Variants of a nanobody against a Streptomyces serine/threonine protein kinase

The target was a Streptomyces serine/threonine protein kinase, or possibly one domain of it: MGQPPHPYAQPQAAPGAPGAPDQGPEFLAVDRHNSVVIDINGVAFEDHGIAIDFTWPEIRSVHYKASGNGKSLMVAVIHLDGSFYECTVEAKPRERLHHWFAHLAQVLGYYRPMG

The starting nanobody, numbered sequentially along its chain, was: EVQLVESGGGLVQPGGSLRLSCAASGFSFNDYPVIHWVRRAPGKGEELVARIRPRYGITYYADSVKGRFTISADISKNTAYLQMNSLRVEDTAVYYCARSRSRRGSGYPIVYPLHWGQGTLVTVSS

Structure prediction before any mutation:
């Protein structure tokens, strides 16, 4: 019931950029009502004022894709208990979506390497 | 020990402005907190007014204050602010600054801040 019908992109390993040593890389996508944050603590969704934060130990997997109309980033968390959570953030301008995909792949590669 | 100290409340006429401050200690705004302004009007329960993730500048506003109130944070001062413009009589309340744990997001909504200040009274009346 809210699961996407096609596969999300898998995280890719990203080069280890030296950043602030104790904070790690950060991903941020924000629109008028929604946000997705990925950082050293985990994944945080906000959807019309409802905020849900997931720590890395409780996350089974993280997935992402473009919406059907190509305007939005969709990020999904599958919890260890099998529950599915999704947040959608519109890219404005639409070109930002490509930047979001590239950056998200790097950040998820840091926290969730394929292994 | 986590402490949140609100200031800036007072009596103001309708249409006026006030700026509330929330000075935080015992944790850093760089440690990924979520900071809330919550108000309690006489005879009413708690109402979320605004929320900020200071590290990222992500904000949320209740519909009742959107366009009139602005939440902000100064990380170097470990202080959050609520700028309240175009105040109305129905904005009369005790305003609390509160913090929720970002690390406790076990897939459940962040609806219960764990640390609260003592509040500052805002009275809007002619």

All structures and binding outcomes here were predicted by computer, and none was measured.

The Arg51His and Tyr56Leu edits in CDR2 severely compromised predicted affinity. The binder's Arg51 had formed a salt bridge with target Glu46 and a hydrogen bond to the Gly49 backbone. Its Tyr56 had hydrogen-bonded to target Glu26 and Asp39 while resting against Leu28 and Val37. The mutant could not be placed reliably, perhaps because histidine lacks arginine's reach and steady charge, and leucine has no hydroxyl.

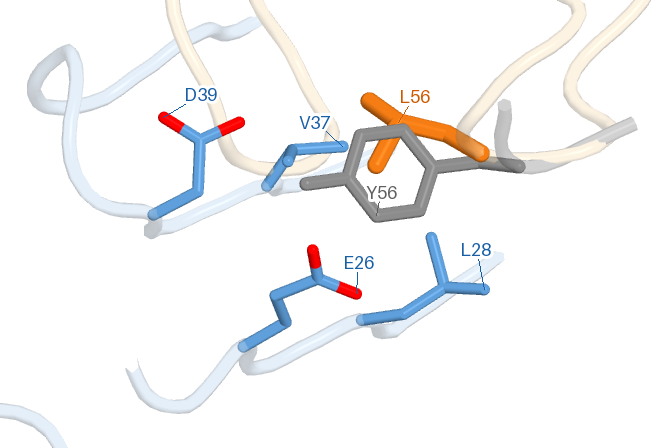
Tyr56Leu is overlaid on the earlier pose, with the old side chain gray, the new one orange, and target Glu26, Leu28, Val37 and Asp39 blue. These views use one predicted model apiece and draw its polar contacts as dashes; the description keeps to bonds found in a majority of the models.

In a word, the prediction for Ile58Trp, Arg103Ser and Pro109Phe was worse, and by a wide margin. Ile58 in CDR2 had nestled against target Leu28, Val30 and Ser35. In CDR3, Pro109 had leaned on target Ile50, while Arg103 made only glancing contact. No dependable complex emerged, and the bulky new rings may have crowded the interface.

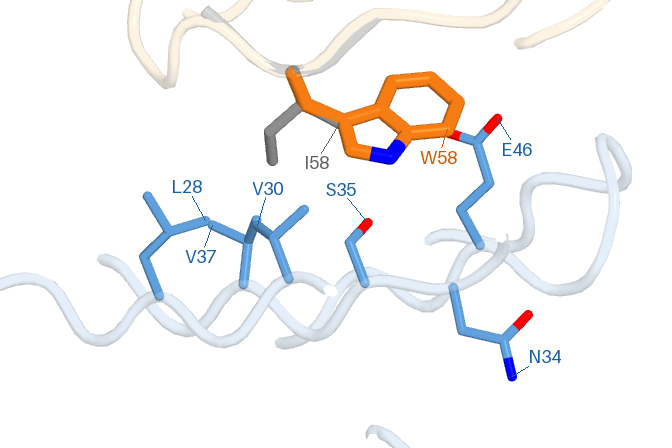
Ile58Trp is overlaid on the earlier pose beside target Leu28, Val30 and Ser35.

For Asn30Lys, Pro54Arg and Tyr56Arg, the computed verdict was strongly unfavorable. Asn30 in CDR1 had only grazed target Gln23, and Pro54 in CDR2 had no consistent partner. The mutant's position was uncertain, but losing the Tyr56 ring or the proline's rigidity could have outweighed any attraction between the added positive charges and the acidic target.

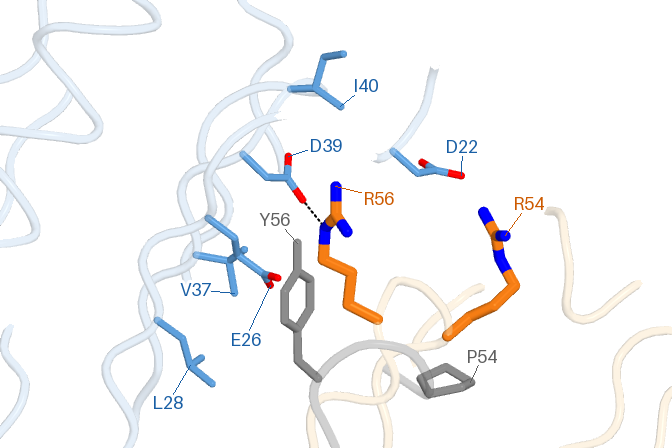
Tyr56Arg and Pro54Arg are shown with target Glu26, Leu28, Val37 and Asp39.

Per the model, Arg51His with Arg53Thr probably impaired recognition greatly. These CDR2 arginines had paired with target Glu46 and Asp53, respectively. Removing both salt bridges plausibly explained why no convincing binding arrangement remained.

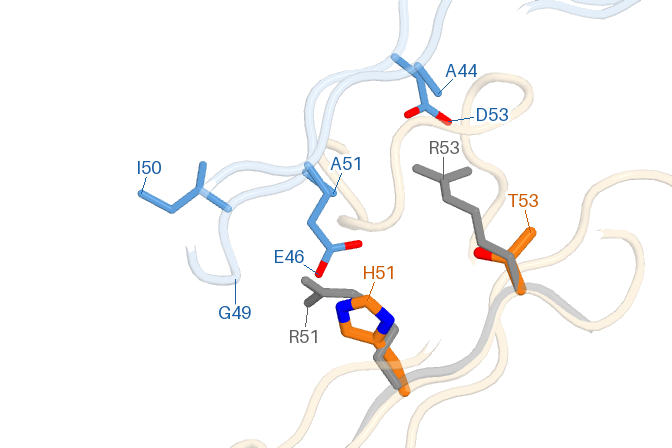
Arg51His and Arg53Thr are overlaid on the earlier pose near target Glu46, Gly49 and Asp53.

Carrying Ile58Leu, Ser106Arg and Gly107Leu, the nanobody was predicted to bind about as well as the running best. Leu58 kept contact with target Leu28 and Val30 but not Ser35. In CDR3, position 106 stayed peripheral, position 107 lost its backbone hydrogen bond to target Glu58, and Ile110 lost its backbone bond to target Ala51 and its contact with Asp53. The contacts did not explain why these losses cost so little. The starting design remained the running best.

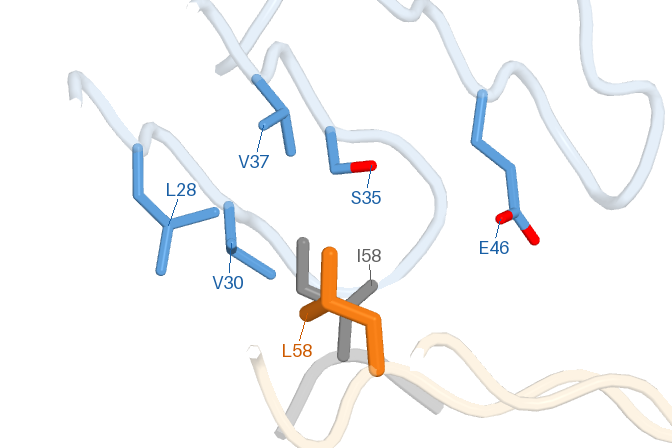
Ile58Leu is shown with target Leu28, Val30 and Ser35.

Following Arg103Pro, Tyr108Ser and Pro109Thr, all in CDR3, the nanobody was expected to bind more strongly. The pose shifted. Where Pro109 had touched target Ile50, Thr109 lay against target Phe54 and paired backbone to backbone with Asp53. The binder's Val111 took over Ile110's bond to target Ala51 and also met Ile52, while binder positions 103 and 108 made only light contact. Proline has no backbone NH, so replacing it at 109 may have helped the loop pair with the target's strand. All three edits entered the running best.

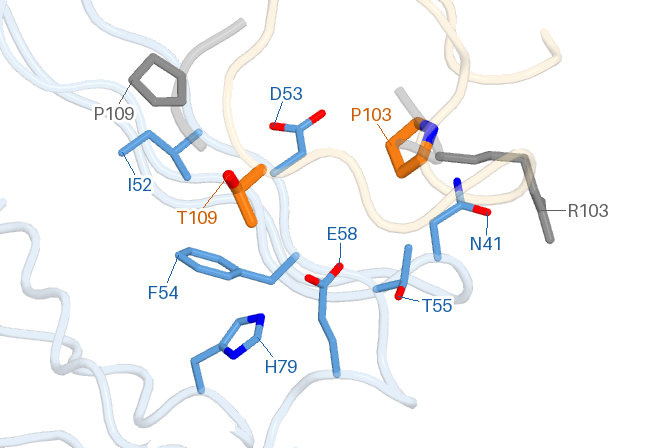
Pro109Thr and Arg103Pro are shown with target Asp53, Phe54 and Thr55, the old binder overlaid on the new pose.

The Asn30Asp, Tyr56Trp and Ile110Val edits sharply reduced modelled affinity. Asn30 had no lasting contact, and Ile110 had rested on target Ile52. The mutant gave no trustworthy structure of the complex, but tryptophan probably could not reproduce Tyr56's hydrogen bonds to target Glu26 and Asp39 within the same space.

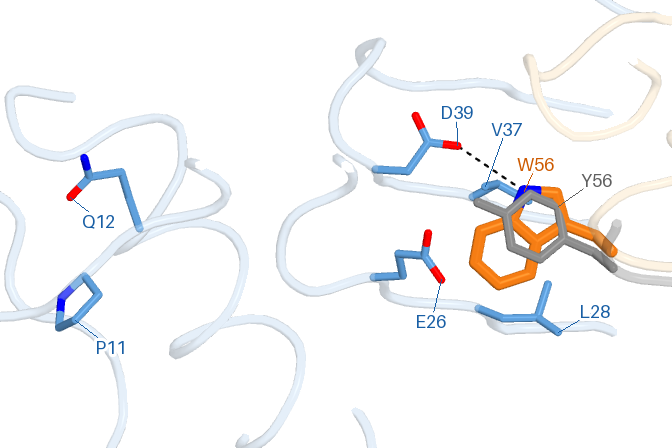
Tyr56Trp is shown with target Glu26, Leu28, Val37 and Asp39.

Summed up briefly, the prediction for Arg104Leu with Thr109Trp was far worse. Arg104 in CDR3 had merely brushed target Thr55, whereas Thr109 had sat against the target strand at Asp53 and Phe54. No settled pose was found. A large ring may have obstructed backbone pairing, although the lost positive charge could also have mattered.

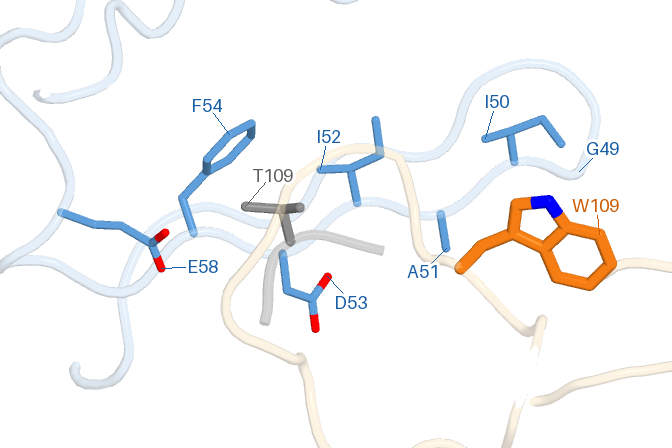
Thr109Trp is overlaid on the earlier pose beside target Ile52, Asp53 and Phe54.

For Arg51Leu with Arg55Thr, the predicted binding verdict was very unfavorable. The edits removed the CDR2 side chains that had formed salt bridges with target Glu46 and Glu26 and hydrogen bonds with Gly49 and Gln23. Neutral replacements cannot balance those acids, a likely reason the mutant lacked a well-defined position.

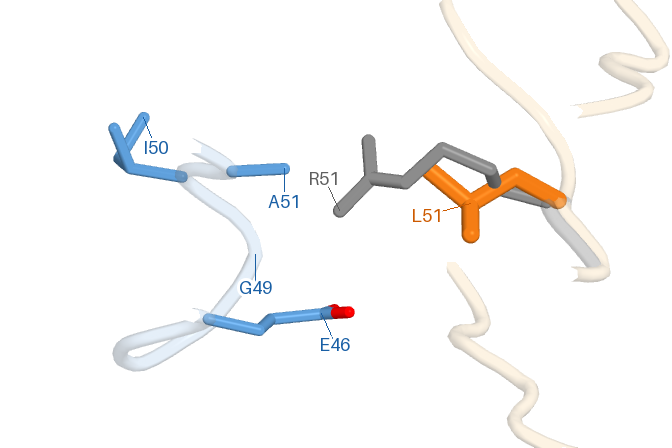
Arg51Leu is overlaid on the earlier pose near target Glu46 and Gly49.

According to the model, Tyr56Phe, Gly57Glu and Ile58Leu probably weakened recognition severely. Placement on the target was unreliable. Leucine at 58 had been tolerated earlier, which cast suspicion on the other CDR2 edits. Phe56 lacked the hydroxyl that had bonded to target Glu26 and Asp39, and Glu57 replaced a flexible, noncontacting glycine with a negative charge near an acidic surface.

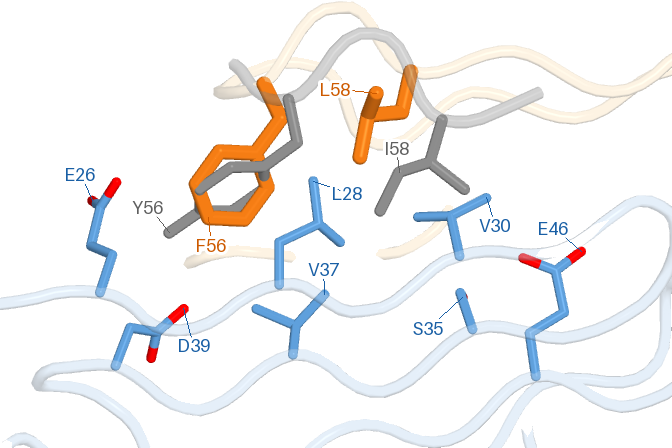
Tyr56Phe and Ile58Leu are shown with target Glu26, Leu28, Val30 and Asp39.

With Tyr32Glu and Val111Ile, the mutant was computed to be a much weaker binder than the running best. Tyr32 in CDR1 had covered target Asp39, Ile40 and Asn41, and Val111 had lain along target Ala51 to Asp53. Glutamate may have been repelled by that Asp39, or isoleucine may have crowded the strand; the pose was too uncertain to tell.

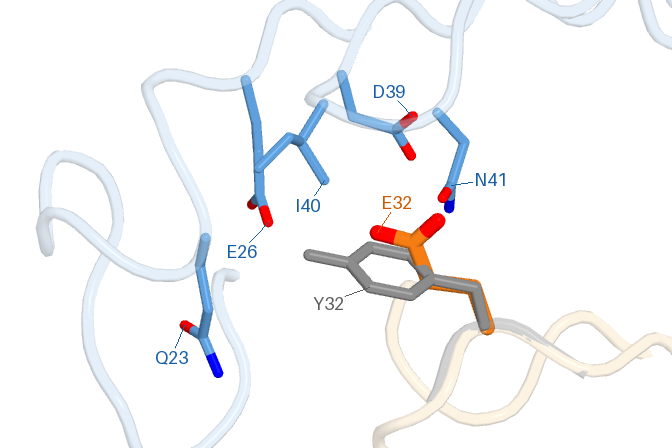
Tyr32Glu is overlaid on the earlier pose beside target Asp39, Ile40 and Asn41.

After Tyr32Thr, Arg53Lys and Thr109Ser, the nanobody was predicted to bind far more weakly. No credible complex formed in the model. Threonine probably covered less of the target's Asp39 to Asn41 loop than a ring did, and lysine, though positive, may have missed arginine's geometry against target Asp53. The effect of trimming binder position 109 could not be separated from these.

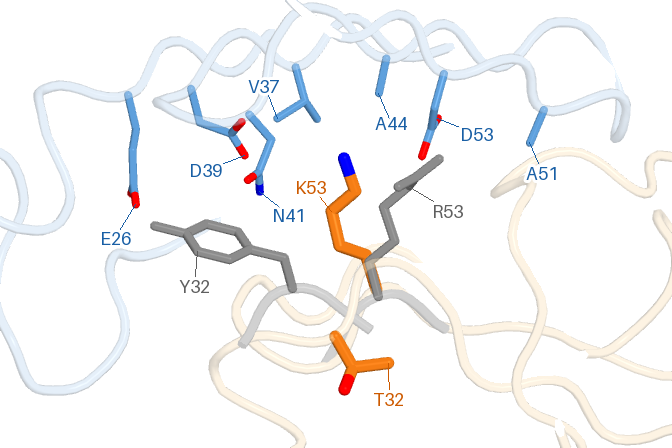
Arg53Lys and Tyr32Thr are overlaid on the earlier pose near target Asp39, Asn41 and Asp53.

The Arg55Tyr and Ile58Leu edits cut predicted affinity steeply. Arg55 had engaged target Gln23 and Glu26, and Ile58 had touched target Val30 and Ser35. The mutant's orientation was unresolved, but given the earlier tolerance of leucine, the lost salt bridge to target Glu26 was the likelier cause.

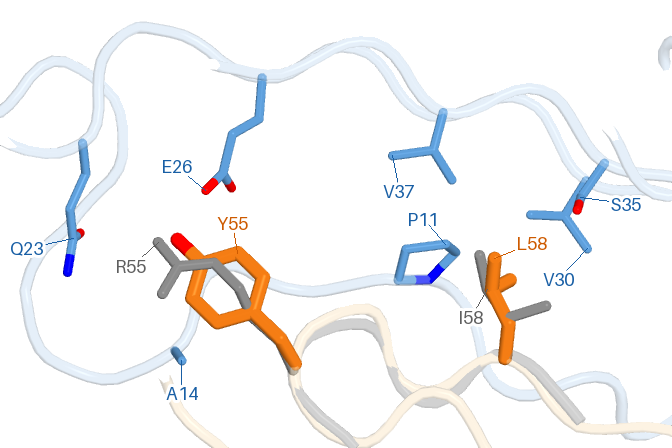
Ile58Leu and Arg55Tyr are shown with target Gln23, Glu26, Val30 and Ser35.

In a word, the modelled result of Ile58Leu, Ser102Arg and Leu114Asp was better. In CDR3, Ser102 had lacked a regular partner, but Arg102 reached target Thr55 and formed a salt bridge with Glu58. As the pose shifted, the binder's Leu58 met target Leu28 and Val30, its Gly107 backbone bonded to target Tyr85, and its Thr109 hydroxyl bonded to the target's Asp53 backbone. Binder position 114 still made no stable contact. The new charge pair was a plausible contributor, though not tested alone, and this mutant became the running best.

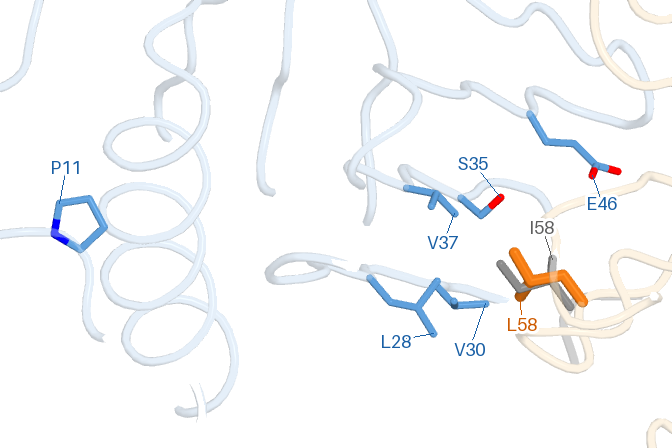
Ile58Leu is shown among target Leu28, Val30, Ser35 and Val37.

For Arg51Leu with Thr109Val, the computed verdict was heavily unfavorable. Valine removed the hydroxyl that had bonded to the target's Asp53 backbone, and leucine removed the charge facing target Glu46. No reliable pose resulted. Every mutant lacking Arg51 had fared badly, which pointed toward the lost salt bridge.

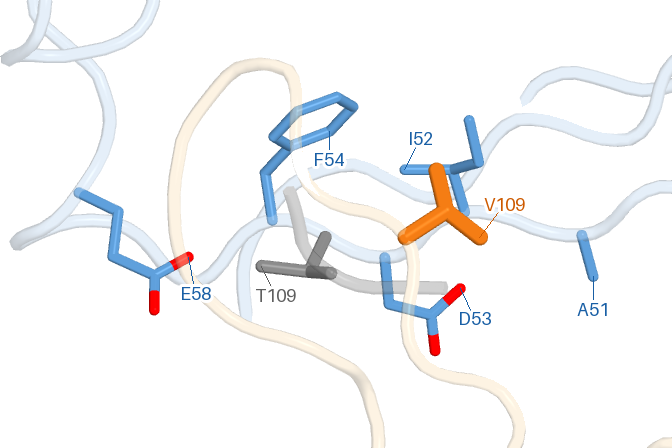
Thr109Val is overlaid on the earlier pose beside target Ile52, Asp53 and Phe54.

Per the model, Tyr32Phe with Thr109Gly probably enhanced recognition greatly. Phe32 gave up a hydrogen bond to target Glu26 but still covered Asp39, Ile40 and Asn41. Gly109 likewise lost a side-chain bond while keeping its backbone pairing with target Asp53. The pose shifted again: Gly107 released target Tyr85, Leu58 gained target Ser35, and Arg102 gained contact with target Asn41 and a salt bridge with Asp39. The smaller side chains may have let the binder settle more closely, though neither edit could be credited alone. Both were kept.

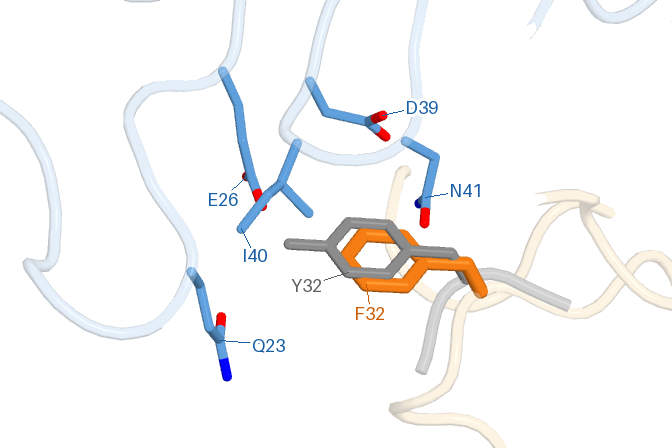
Tyr32Phe is shown with target Glu26, Asp39, Ile40 and Asn41.

This mutant was the best overall and was predicted to bind far better than the start. It carried Tyr32Phe, Ile58Leu, Ser102Arg, Arg103Pro, Tyr108Ser, Pro109Gly and Leu114Asp.

Its sequence was: EVQLVESGGGLVQPGGSLRLSCAASGFSFNDFPVIHWVRRAPGKGEELVARIRPRYGLTYYADSVKGRFTISADISKNTAYLQMNSLRVEDTAVYYCARSRRPRGSGSGIVYPDHWGQGTLVTVSS

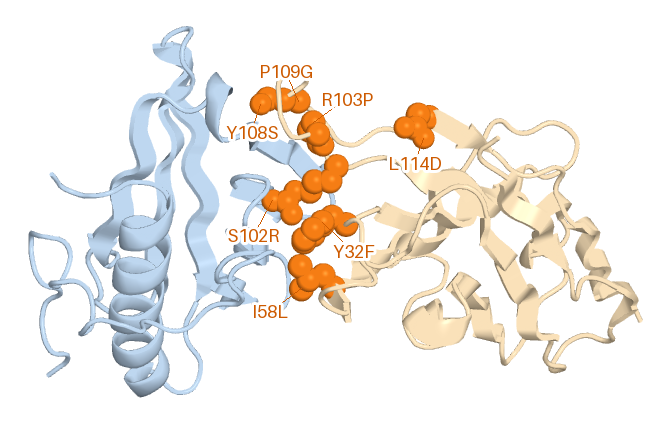
The whole final complex is shown with the target pale blue, the binder pale orange and the side chains that differ from the start as orange spheres.

The predictions favored a binder that met this target's acids with arginines: Arg51 for target Glu46, Arg53 for target Asp53, Arg55 for target Glu26, and Arg102 for target Asp39 and Asp53. They also favored an aromatic ring at 32 over the target's Asp39 to Asn41 loop, tyrosine at 56 to touch target Val37 and bond to Asp39, and a medium aliphatic side chain at 58 against target Leu28 and Val30.

In CDR3, they favored backbone pairing of Gly109 and Val111 with target Asp53 and Ala51, supported by a small polar Ser108 bonding to target Thr55 and Glu58. Because edits came in groups, these preferences remained inferences. On that evidence, the changes to avoid were replacing the CDR2 arginines or Tyr56, putting an acidic or small residue at 32, and placing bulky rings at 58 or 109.